A phenylalanine on a helix near the target's N terminus sits in the middle of the binding site, with a glutamate one turn away and leucines close by. The target is a CDI immunity protein domain-containing protein from Pseudobutyrivibrio, possibly a single domain of it, and the binder is a nanobody. All structures and binding changes here are a computational model's predictions, not observations.

Target sequence: MDLLQELLFLVFQVDGKLDTTAMLRLADNKAAGIEGITCSYNPDDEDYRDGYVTIDYWLGIEDETQYIEKEKFYNALSKLCDKHLEINPEDGEKIRKYLYKIKNDLKI

Starting nanobody: QVQLQESGGGLVQPGGSLRLSCAASGDVDSIDILGWYRQSPGKQRELVATISSGGRIYHVYSVKGRFTISRENAKNAWYLQMNSLKPEDTGVYYCHAAFDFFLNSWGQGTQVTVSS

This is the structural model for those sequences.
């Protein structure tokens, strides 16, 4: 499992369901995360890198910053949302609205 | 279908140590993330530490430098070494396995009590 998949497990899933609160934070151009692992693409962030989603995480002794290409991030998040909607189709309007906003903010 | 069983909990004085163990059986090769969670009285269950199938380790800030998650692949087991224990570490500790994003298995929990 690579870093992107680990981020999705830790930040965008809770108790076997998509964490729509984490998606709302990204749709509002805020960092999404839990203590010790976050992702962001806000241009005002110190470690922002154009074309990428920034992942900040704690690996024990010191923090680490990694970069995931924005298209790779969006495609993985969109697939996760599709998987959730197979089981929870009632969330469709909300989730597609968040995905649309995230896609626009990432300029994809 | 993975079954998880915790062990190693107990009563310990502040500053003491415990080692929690989780034994997994069933379809253990499908596990993507292994972890430990805890639930303190009156609070929601919270993440403590994870180790991914790729070996990447995560610990929450409150346990950084005191707790260490580890994995023993030959035994299908993972551990939480807990040092410098504090009263606020008191709670029920659960081992956890996640697969395919939305599938989770939980142990039954083991009590850890840190009290003078």
């Amino acid at each position: 499992m690579d870093l992107l998949q680990e981020l999705l497990f830790l930040v965008f899933q809770v108790d076997g369901k998509l964490d729509t609160t984490a998606m709302l934070r990204l749709a509002d151009n805020k960092a999404a995360g839990i203590e010790g692992i976050t992702c962001s693409y806000n241009p005002d962030d110190e470690d922002y890198r154009d074309g990428y989603v920034t992942i900040d995480y704690w690996l024990g002794i010191e923090d680490e910053t990694q970069y995931i290409e924005k298209e790779k991030f969006y495609n993985a998040l969109s697939k996760l949302c599709d998987k959730h909607l197979e089981i929870n189709p009632e969330d469709g309007e909300k989730i597609r609205k968040y995905l649309y906003k995230i896609k626009n903010d990432l300029k994809i | 279908q993975v079954q998880l069983q915790e062990s190693g909990g107990g009563l310990v004085q502040p500053g003491g140590s415990l080692r929690l163990s989780c034994a997994a059986s069933g379809d253990v090769d499908s596990i993507d993330i292994l972890g430990w969670y805890r639930q303190s009285p009156g609070k929601q269950r919270e993440l403590v530490a994870t180790i991914s199938s790729g070996g990447r380790i995560y610990h929450v800030y409150s346990v950084k430098g005191r707790f260490t998650i580890s994995r023993e692949n030959a035994k299908n087991a993972w551990y939480l070494q807990m040092n410098s224990l504090k009263p606020e570490d008191t709670g029920v500790y659960y081992c956890h396995a996640a697969f395919d994003f939305f599938l989770n298995s939980w142990g039954q929990g083991t009590q850890v009590t840190v009290s003078s």

Numbering runs sequentially along each chain and follows no antibody scheme. The central phenylalanine is the target's F9, and the glutamate is E6. At the start, the nanobody's CDR1 lies against target M1 and F9, CDR2 meets E6 and the stretch around I34, and CDR3 reaches from F9 to the helix bearing L80 and K83. Every mutation is in the nanobody, and each mutant is compared with the parent, meaning the best design up to that point.

The first mutant combines S52N in CDR2 with N104L in CDR3. S52 hydrogen-bonds to the target's E6, while N104 only grazes target D15 and G16. Predicted binding is greatly reduced, and the model cannot place the mutant with confidence. Asparagine may be too long to reproduce the serine's hydrogen bond, but the leucine could also be responsible.

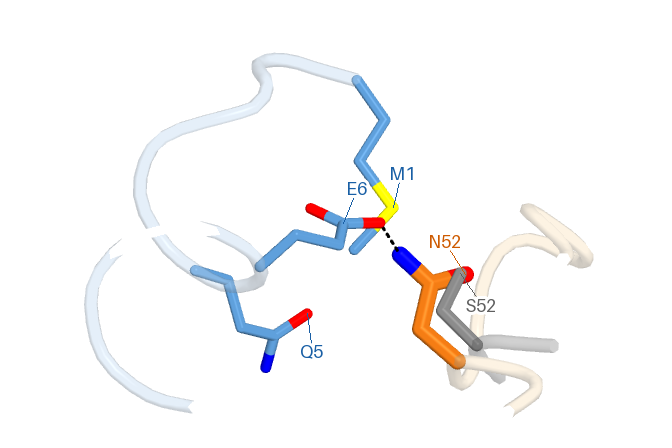
S52N beside target M1, Q5 and E6, with the old side chain in gray, the new one in orange and target residues in blue. Only one of the repeated predictions is pictured each time, with dashes for its possible hydrogen bonds; the discussion ignores those that don't recur across predictions.

A98V enlarges a CDR3 alanine that rests against the target's F9. This mutant ranks far lower and has no reliable pose. Valine adds just two methyl groups, so the space beside the F9 ring is probably tight, or the loop cannot accommodate branching so near its backbone.

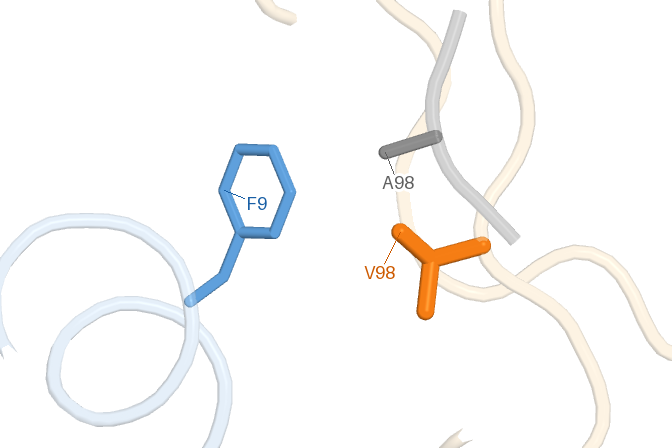
A98V next to target F9.

T50D and Y58H both fall in CDR2. T50 is marginally in contact with target L10, and Y58 lies on target I34, E35 and G36, hydrogen-bonding to the E35 backbone. Predicted binding is essentially unchanged, and the parent stays. The nanobody docks differently, however: D50 forms a salt bridge with target R25, and H58 contacts G33 and bonds to its backbone. The tie therefore says little about how either residue suits the original pose.

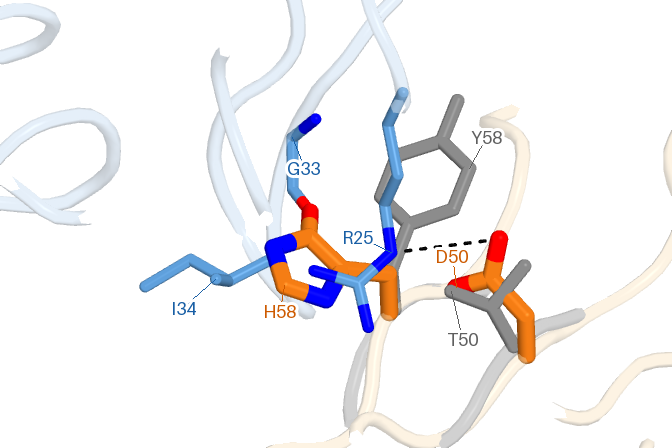
Y58H and T50D near target R25, G33 and I34, with the old binder laid onto the new pose.

In CDR1, I33M replaces an isoleucine that touches target M1 and F9. Predicted binding is improved, and the mutant becomes the parent. M33 keeps the F9 contact and lies against E6 in place of M1. A longer, unbranched hydrophobic chain probably fits the face of this helix more closely.

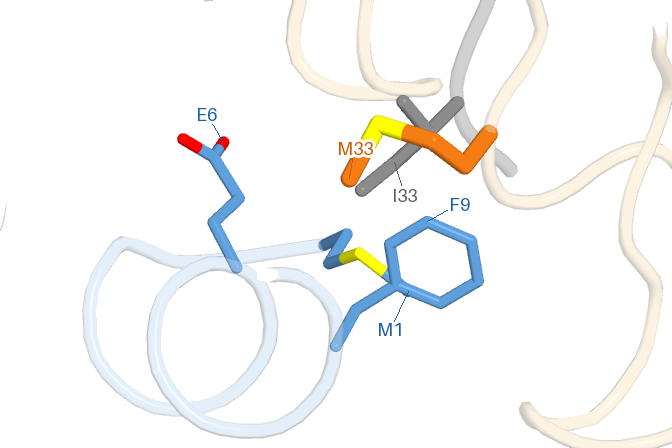
I33M among target M1, E6 and F9.

F101I alters a CDR3 phenylalanine nestled among target M1, Q5, L8, F9 and L80. Predicted affinity is lower. I101 retains L8 and L80 and reaches Q13, but loses M1, Q5 and F9, although the nanobody's H96 now touches F9. Isoleucine is hydrophobic too, so what is missing is likely the ring's reach and flat surface, which let it span both helices.

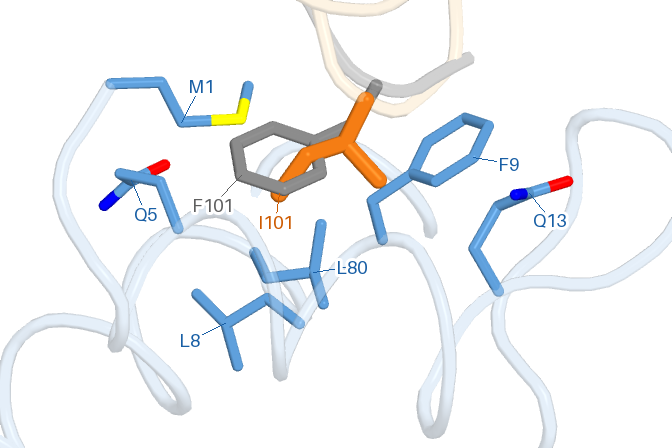
F101I with target M1, Q5, L8, F9, Q13 and L80.

The next mutant pairs F101D, at that same ring, with S53I in CDR2, where the serine hydrogen-bonds to the backbone of target M1. The pair is computed to be highly unfavorable, and no dependable complex emerges. Burying a carboxylate among mostly nonpolar residues should be costly, and isoleucine cannot make the serine's hydrogen bond. Either could contribute.

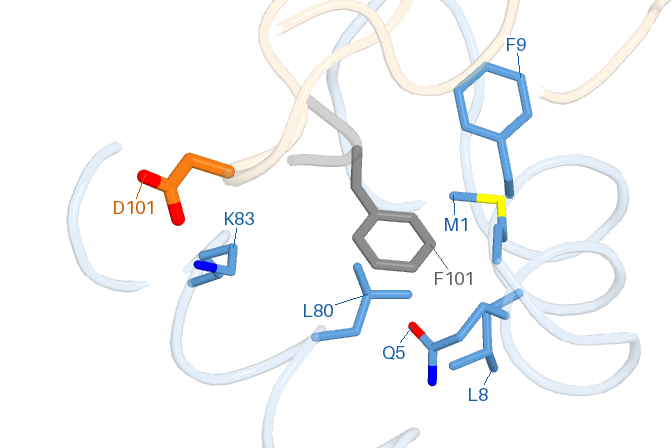
F101D near target M1, L8, F9, L80 and K83, with the mutant laid onto the parent's pose.

D100S removes a CDR3 aspartate that forms a salt bridge with the target's K83. The mutation is predicted to strengthen binding and is carried forward. S100 hardly reaches K83, but the nanobody's framework engages, with Y37 hydrogen-bonding to target Q13 and Q44 touching V14. Meanwhile the nanobody's S53 loses its bond to M1, and R56 loses packing against target E6 and Y57. An exposed salt bridge often gains little over contact with water, and giving this one up may let the nanobody settle more favorably.

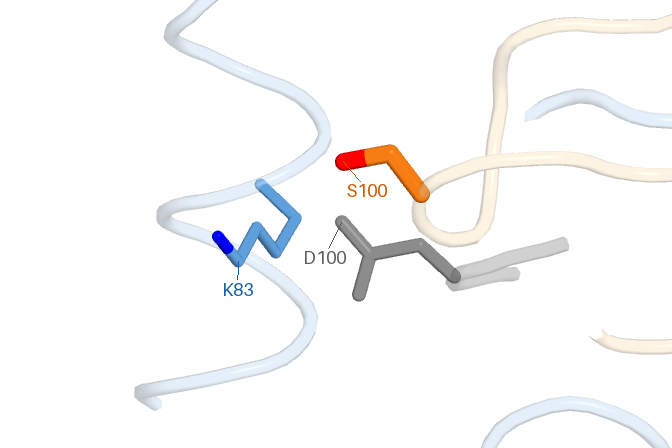
D100S beside target K83.

F101R replaces the ring that, in this parent, contacts target M1, F9, L80 and K83. Predicted affinity is much lower, and the model finds no convincing arrangement. Arginine has ample length, but it would bring a positive charge into a hydrophobic patch bordered by the target's K79 and K83. As a single mutation, it is good evidence that size alone does not suffice here.

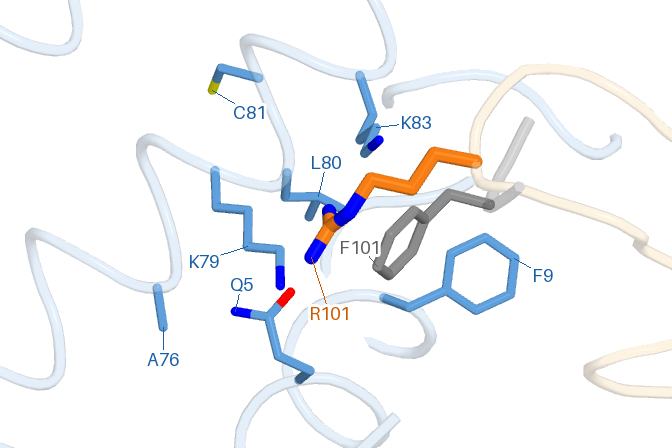
F101R near target Q5, F9, K79, L80 and K83, with the mutant laid onto the parent's pose.

M33F in CDR1 comes with S53N in CDR2. M33 now lies on target M1, F9 and L10, and S53 only brushes M1. The mutant ranks higher, and both mutations pass into the parent. F33 keeps the methionine's contacts and adds E6, while N53 restores a hydrogen bond to the M1 backbone. In the framework, R45 gains a backbone hydrogen bond to target D15, and Y61 gains one to E35. A broad ring beside F9 and a longer polar side chain near M1 are both plausible gains, and their shares cannot be separated.

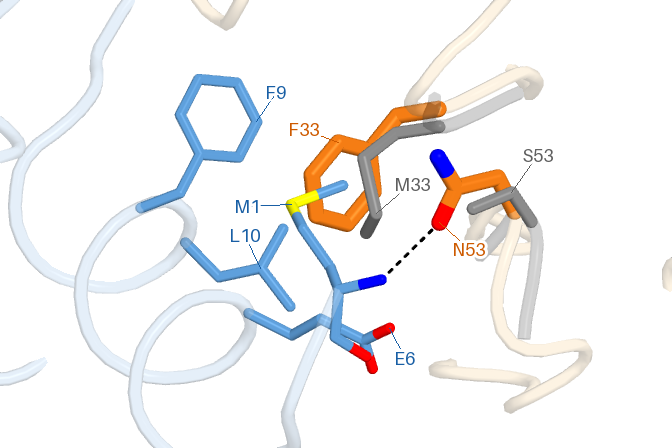
M33F and S53N with target M1, E6, F9 and L10.

Y58R and H59S change neighbors in CDR2. At this stage Y58 hydrogen-bonds to target E6 and sits against L7, L10 and L59, while the nanobody's H59 touches target W58. Together they are predicted to weaken binding sharply, leaving the pose uncertain. The target's leucines probably suit a ring better than a charged group, and serine may be too short to reach the tryptophan.

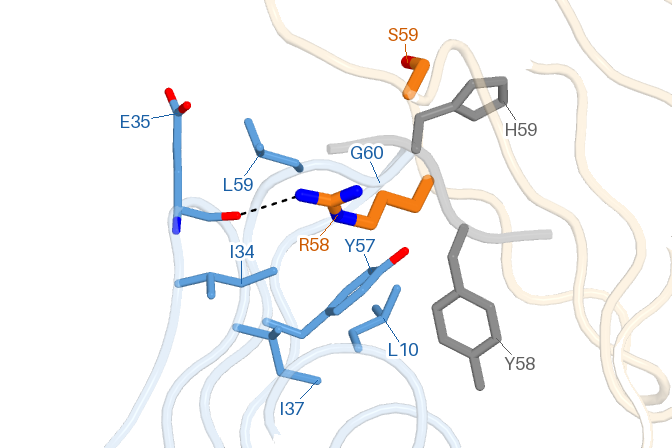
Y58R and H59S near target L10, I34, E35, I37 and L59.

Y58D changes the same tyrosine, this time alongside F102L in CDR3. F102 is surrounded by target F9, K17, L18, L80, K83 and H84. This mutant ranks far below the parent and cannot be docked with confidence. It removes an aromatic ring from each end of the interface. Aspartate would also put a negative charge near target E6 and E35, and leucine may underfill the space that F102 occupies.

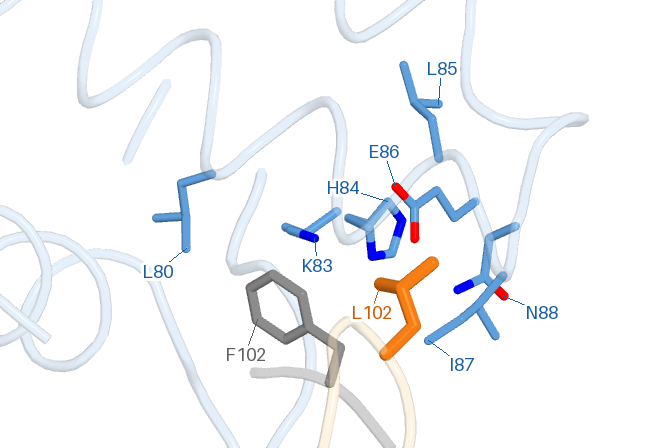
F102L near target L80, K83, H84 and I87, with the mutant laid onto the parent's pose.

I57T in CDR2 and A98Q in CDR3 replace residues that make only glancing contact, with target L59 and F9 respectively. Predicted binding is strongly reduced. T57 remains peripheral, while Q98 presses on F9 and the pose shifts. The nanobody's F33 trades L10 for Q5, and Y37 loses Q13, despite new CDR2 contacts with target E6 and E35. Taken with A98V, this suggests that extra bulk at 98 displaces the nanobody, though I57T may play a part.

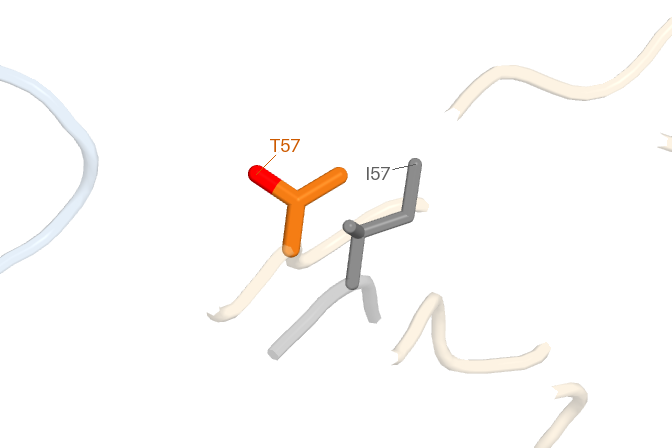
I57T, with no target residue close enough to be drawn.

F33M returns to methionine in CDR1, and F101N accompanies it in CDR3. F33 covers target M1, E6, F9 and L10, and F101 touches M1, Q5, F9, L80 and K83. Predicted affinity is far lower. M33 keeps the ring's partners, but N101 leaves its patch and merely skims target I87. The nanobody's R45 and L103 also lose contacts with D15 and I87. Since an earlier parent carried M33, the small polar residue at 101 is the likelier cause.

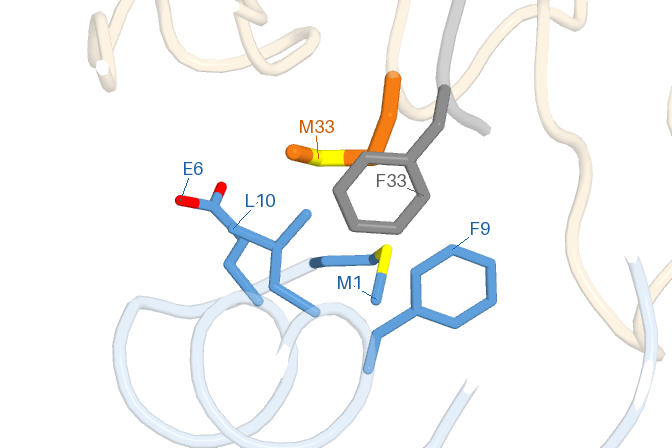
F33M against target M1, E6, F9 and L10.

G54S and R56L lie in the part of CDR2 facing the target's E6. G54 scarcely touches that glutamate, whereas R56 forms a salt bridge with it and contacts target L3. The combination is computed to be favorable and becomes the parent. S54 hydrogen-bonds to E6 through both backbone and side chain, and L56 settles against target L59. The nanobody's Y58 gains I34 and the E35 backbone, and F101 gains K79, while some framework contacts with target Q13 to D15 lapse. A short donor may hold E6 at less cost than a flexible arginine, freeing position 56 for hydrophobic contact.

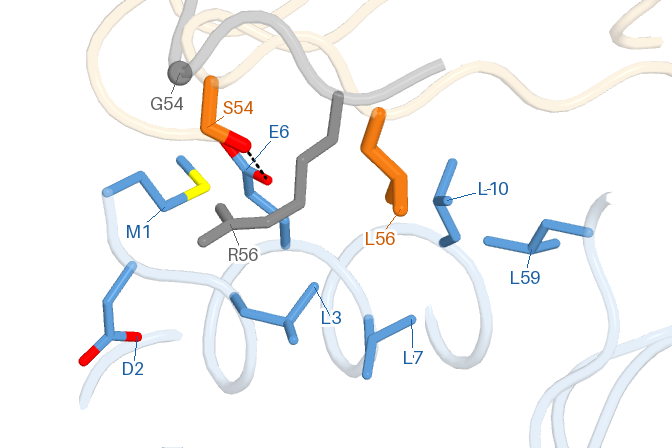
R56L and G54S with target L3, E6, L7, L10 and L59.

N53Q lengthens a CDR2 asparagine that by now only skirts target E6. Predicted binding is about the same, so N53 stays. Q53 makes faint contact with M1 and E6, and the framework's K64 loses target W58. The position seems to lie at the rim, where either amide can remain mostly in water.

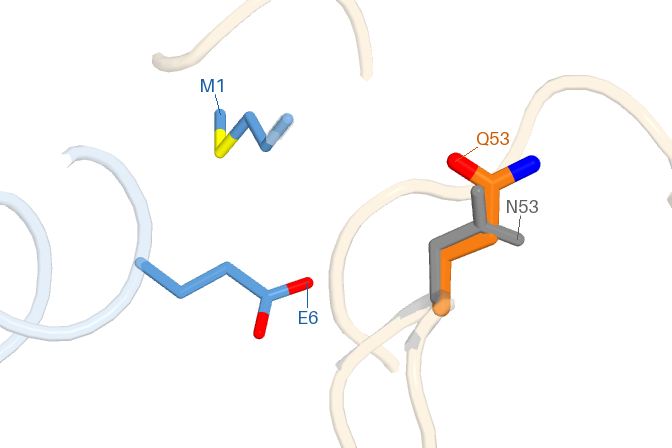
N53Q beside target M1 and E6.

F33L and F102M exchange two rings for aliphatic side chains. In CDR1, F33 spans target M1, E6, F9 and L10, and in CDR3, F102 meets F9, G16, K17, L18, L80, K83 and H84. The mutant ranks much lower. L33 holds only F9, whereas M102 keeps all of its predecessor's partners except G16, and the nanobody's F101 loses K83. The contacts point to poor coverage by leucine at 33, but methionine may also fit less snugly at 102.

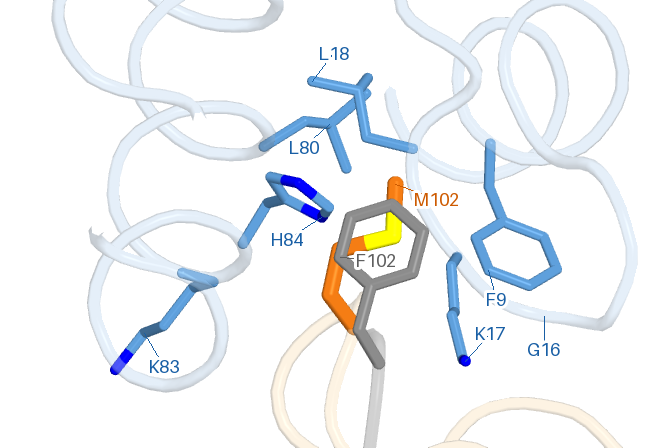
F102M among target F9, G16, K17, L18, L80, K83 and H84.

F101M and F102Y change both CDR3 rings. F101 lies among target M1, Q5, F9, K79, L80 and K83, and F102 sits between the G16 to L18 loop, F9 and the L80 helix. Predicted binding is reduced. M101 stays in place but gives up Q5 and K79. Y102 loses F9, G16, K17 and L80 and moves toward I87, perhaps because its hydroxyl is poorly accommodated where the phenylalanine sat. Both changes could be costing hydrophobic contact.

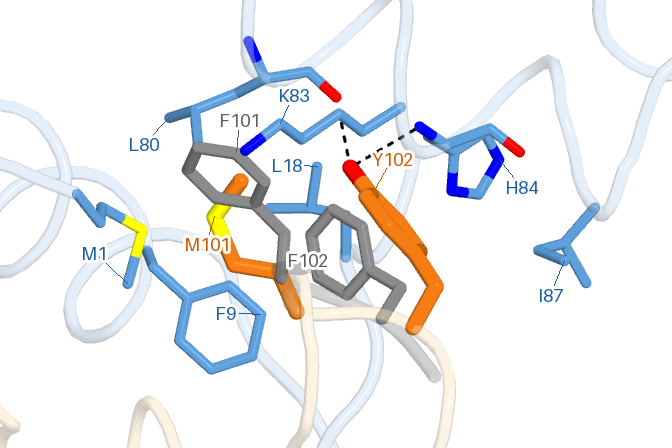
F102Y and F101M with target M1, F9, L18, L80, K83, H84 and I87.

F102Q and L103H make the same CDR3 segment more polar. F102 occupies its hollow beside target L18, L80 and H84, and L103 leans on target I87. The pair is predicted to weaken binding. Q102 leaves the hollow to hydrogen-bond with E86 and touch I87, H103 keeps little contact, and the nanobody's F101 loses Q5 and K79. The new polar contacts, including one from framework Y37 to the target's G16 backbone, apparently do not repay the lost packing. The contacts do not explain why this drop is smaller than that of the F102M mutant.

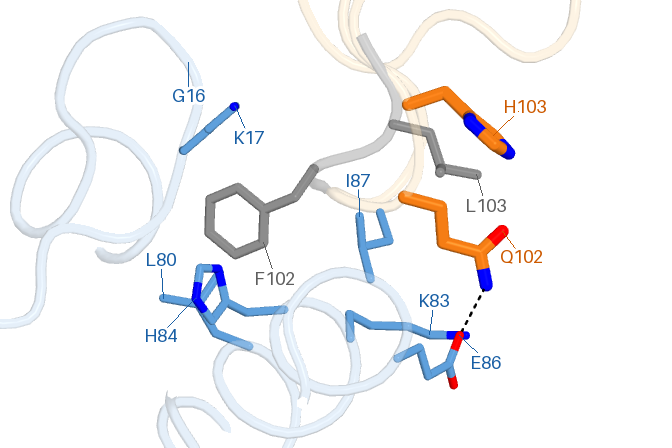
F102Q and L103H near target G16, K17, L80, K83, H84, E86 and I87.

S54T and Y58Q are both in CDR2. S54 hydrogen-bonds to target E6, and Y58 lies across target L10, I34, I37 and L59 while bonding to the E35 backbone. The mutant is computed to be strongly unfavorable. T54 preserves the bonds to E6, and Q58 preserves the one to E35, but of the tyrosine's hydrophobic partners only L59 remains. The nanobody's L56 gains L7, and F101 loses F9. With the hydrogen bonds intact, the missing ring is the likelier explanation, although threonine's added methyl is not tested alone.

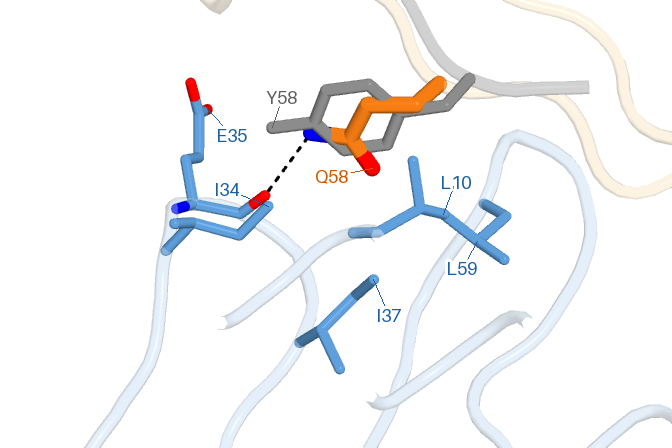
Y58Q with target L10, I34, E35, I37 and L59.

The best design overall is the parent formed by G54S and R56L. It differs from the start by I33F, S53N, G54S, R56L and D100S, ranks far higher, and has a confidently modelled interface.

Its sequence: QVQLQESGGGLVQPGGSLRLSCAASGDVDSIDFLGWYRQSPGKQRELVATISNSGLIYHVYSVKGRFTISRENAKNAWYLQMNSLKPEDTGVYYCHAAFSFFLNSWGQGTQVTVSS

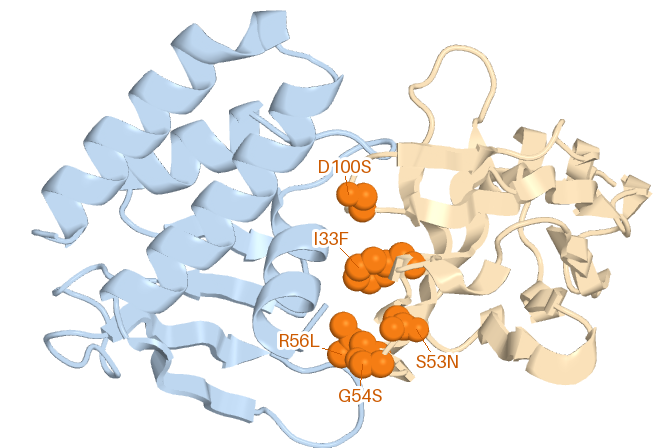
The whole final complex, with the target in pale blue, the nanobody in pale orange and the side chains that differ from the start as orange spheres.

Against this target, the predictions favor aromatic side chains over the hydrophobic surface around F9. The nanobody's F33 covers target M1, F9 and L10, F101 spans F9 and L80, and F102 fills the space by L18, L80 and H84. Y58 covers a neighboring patch of target L10, I34, I37 and L59 and bonds to the E35 backbone. The case for phenylalanine at 101 is the firmest, because Y58 and F102 are only ever changed together with another residue.

Around these rings, the predictions favor short hydrogen-bond donors at nanobody positions 52 and 54 for the target's E6, paired with leucine at 56 for target L59. They prefer alanine at 98 and serine over aspartate at 100, and accept either amide at 53. The original salt bridges to target E6 and K83 appear dispensable. The changes to avoid are added bulk at 98, charged or small polar residues at 101, and trading a ring's packing for hydrogen bonds alone.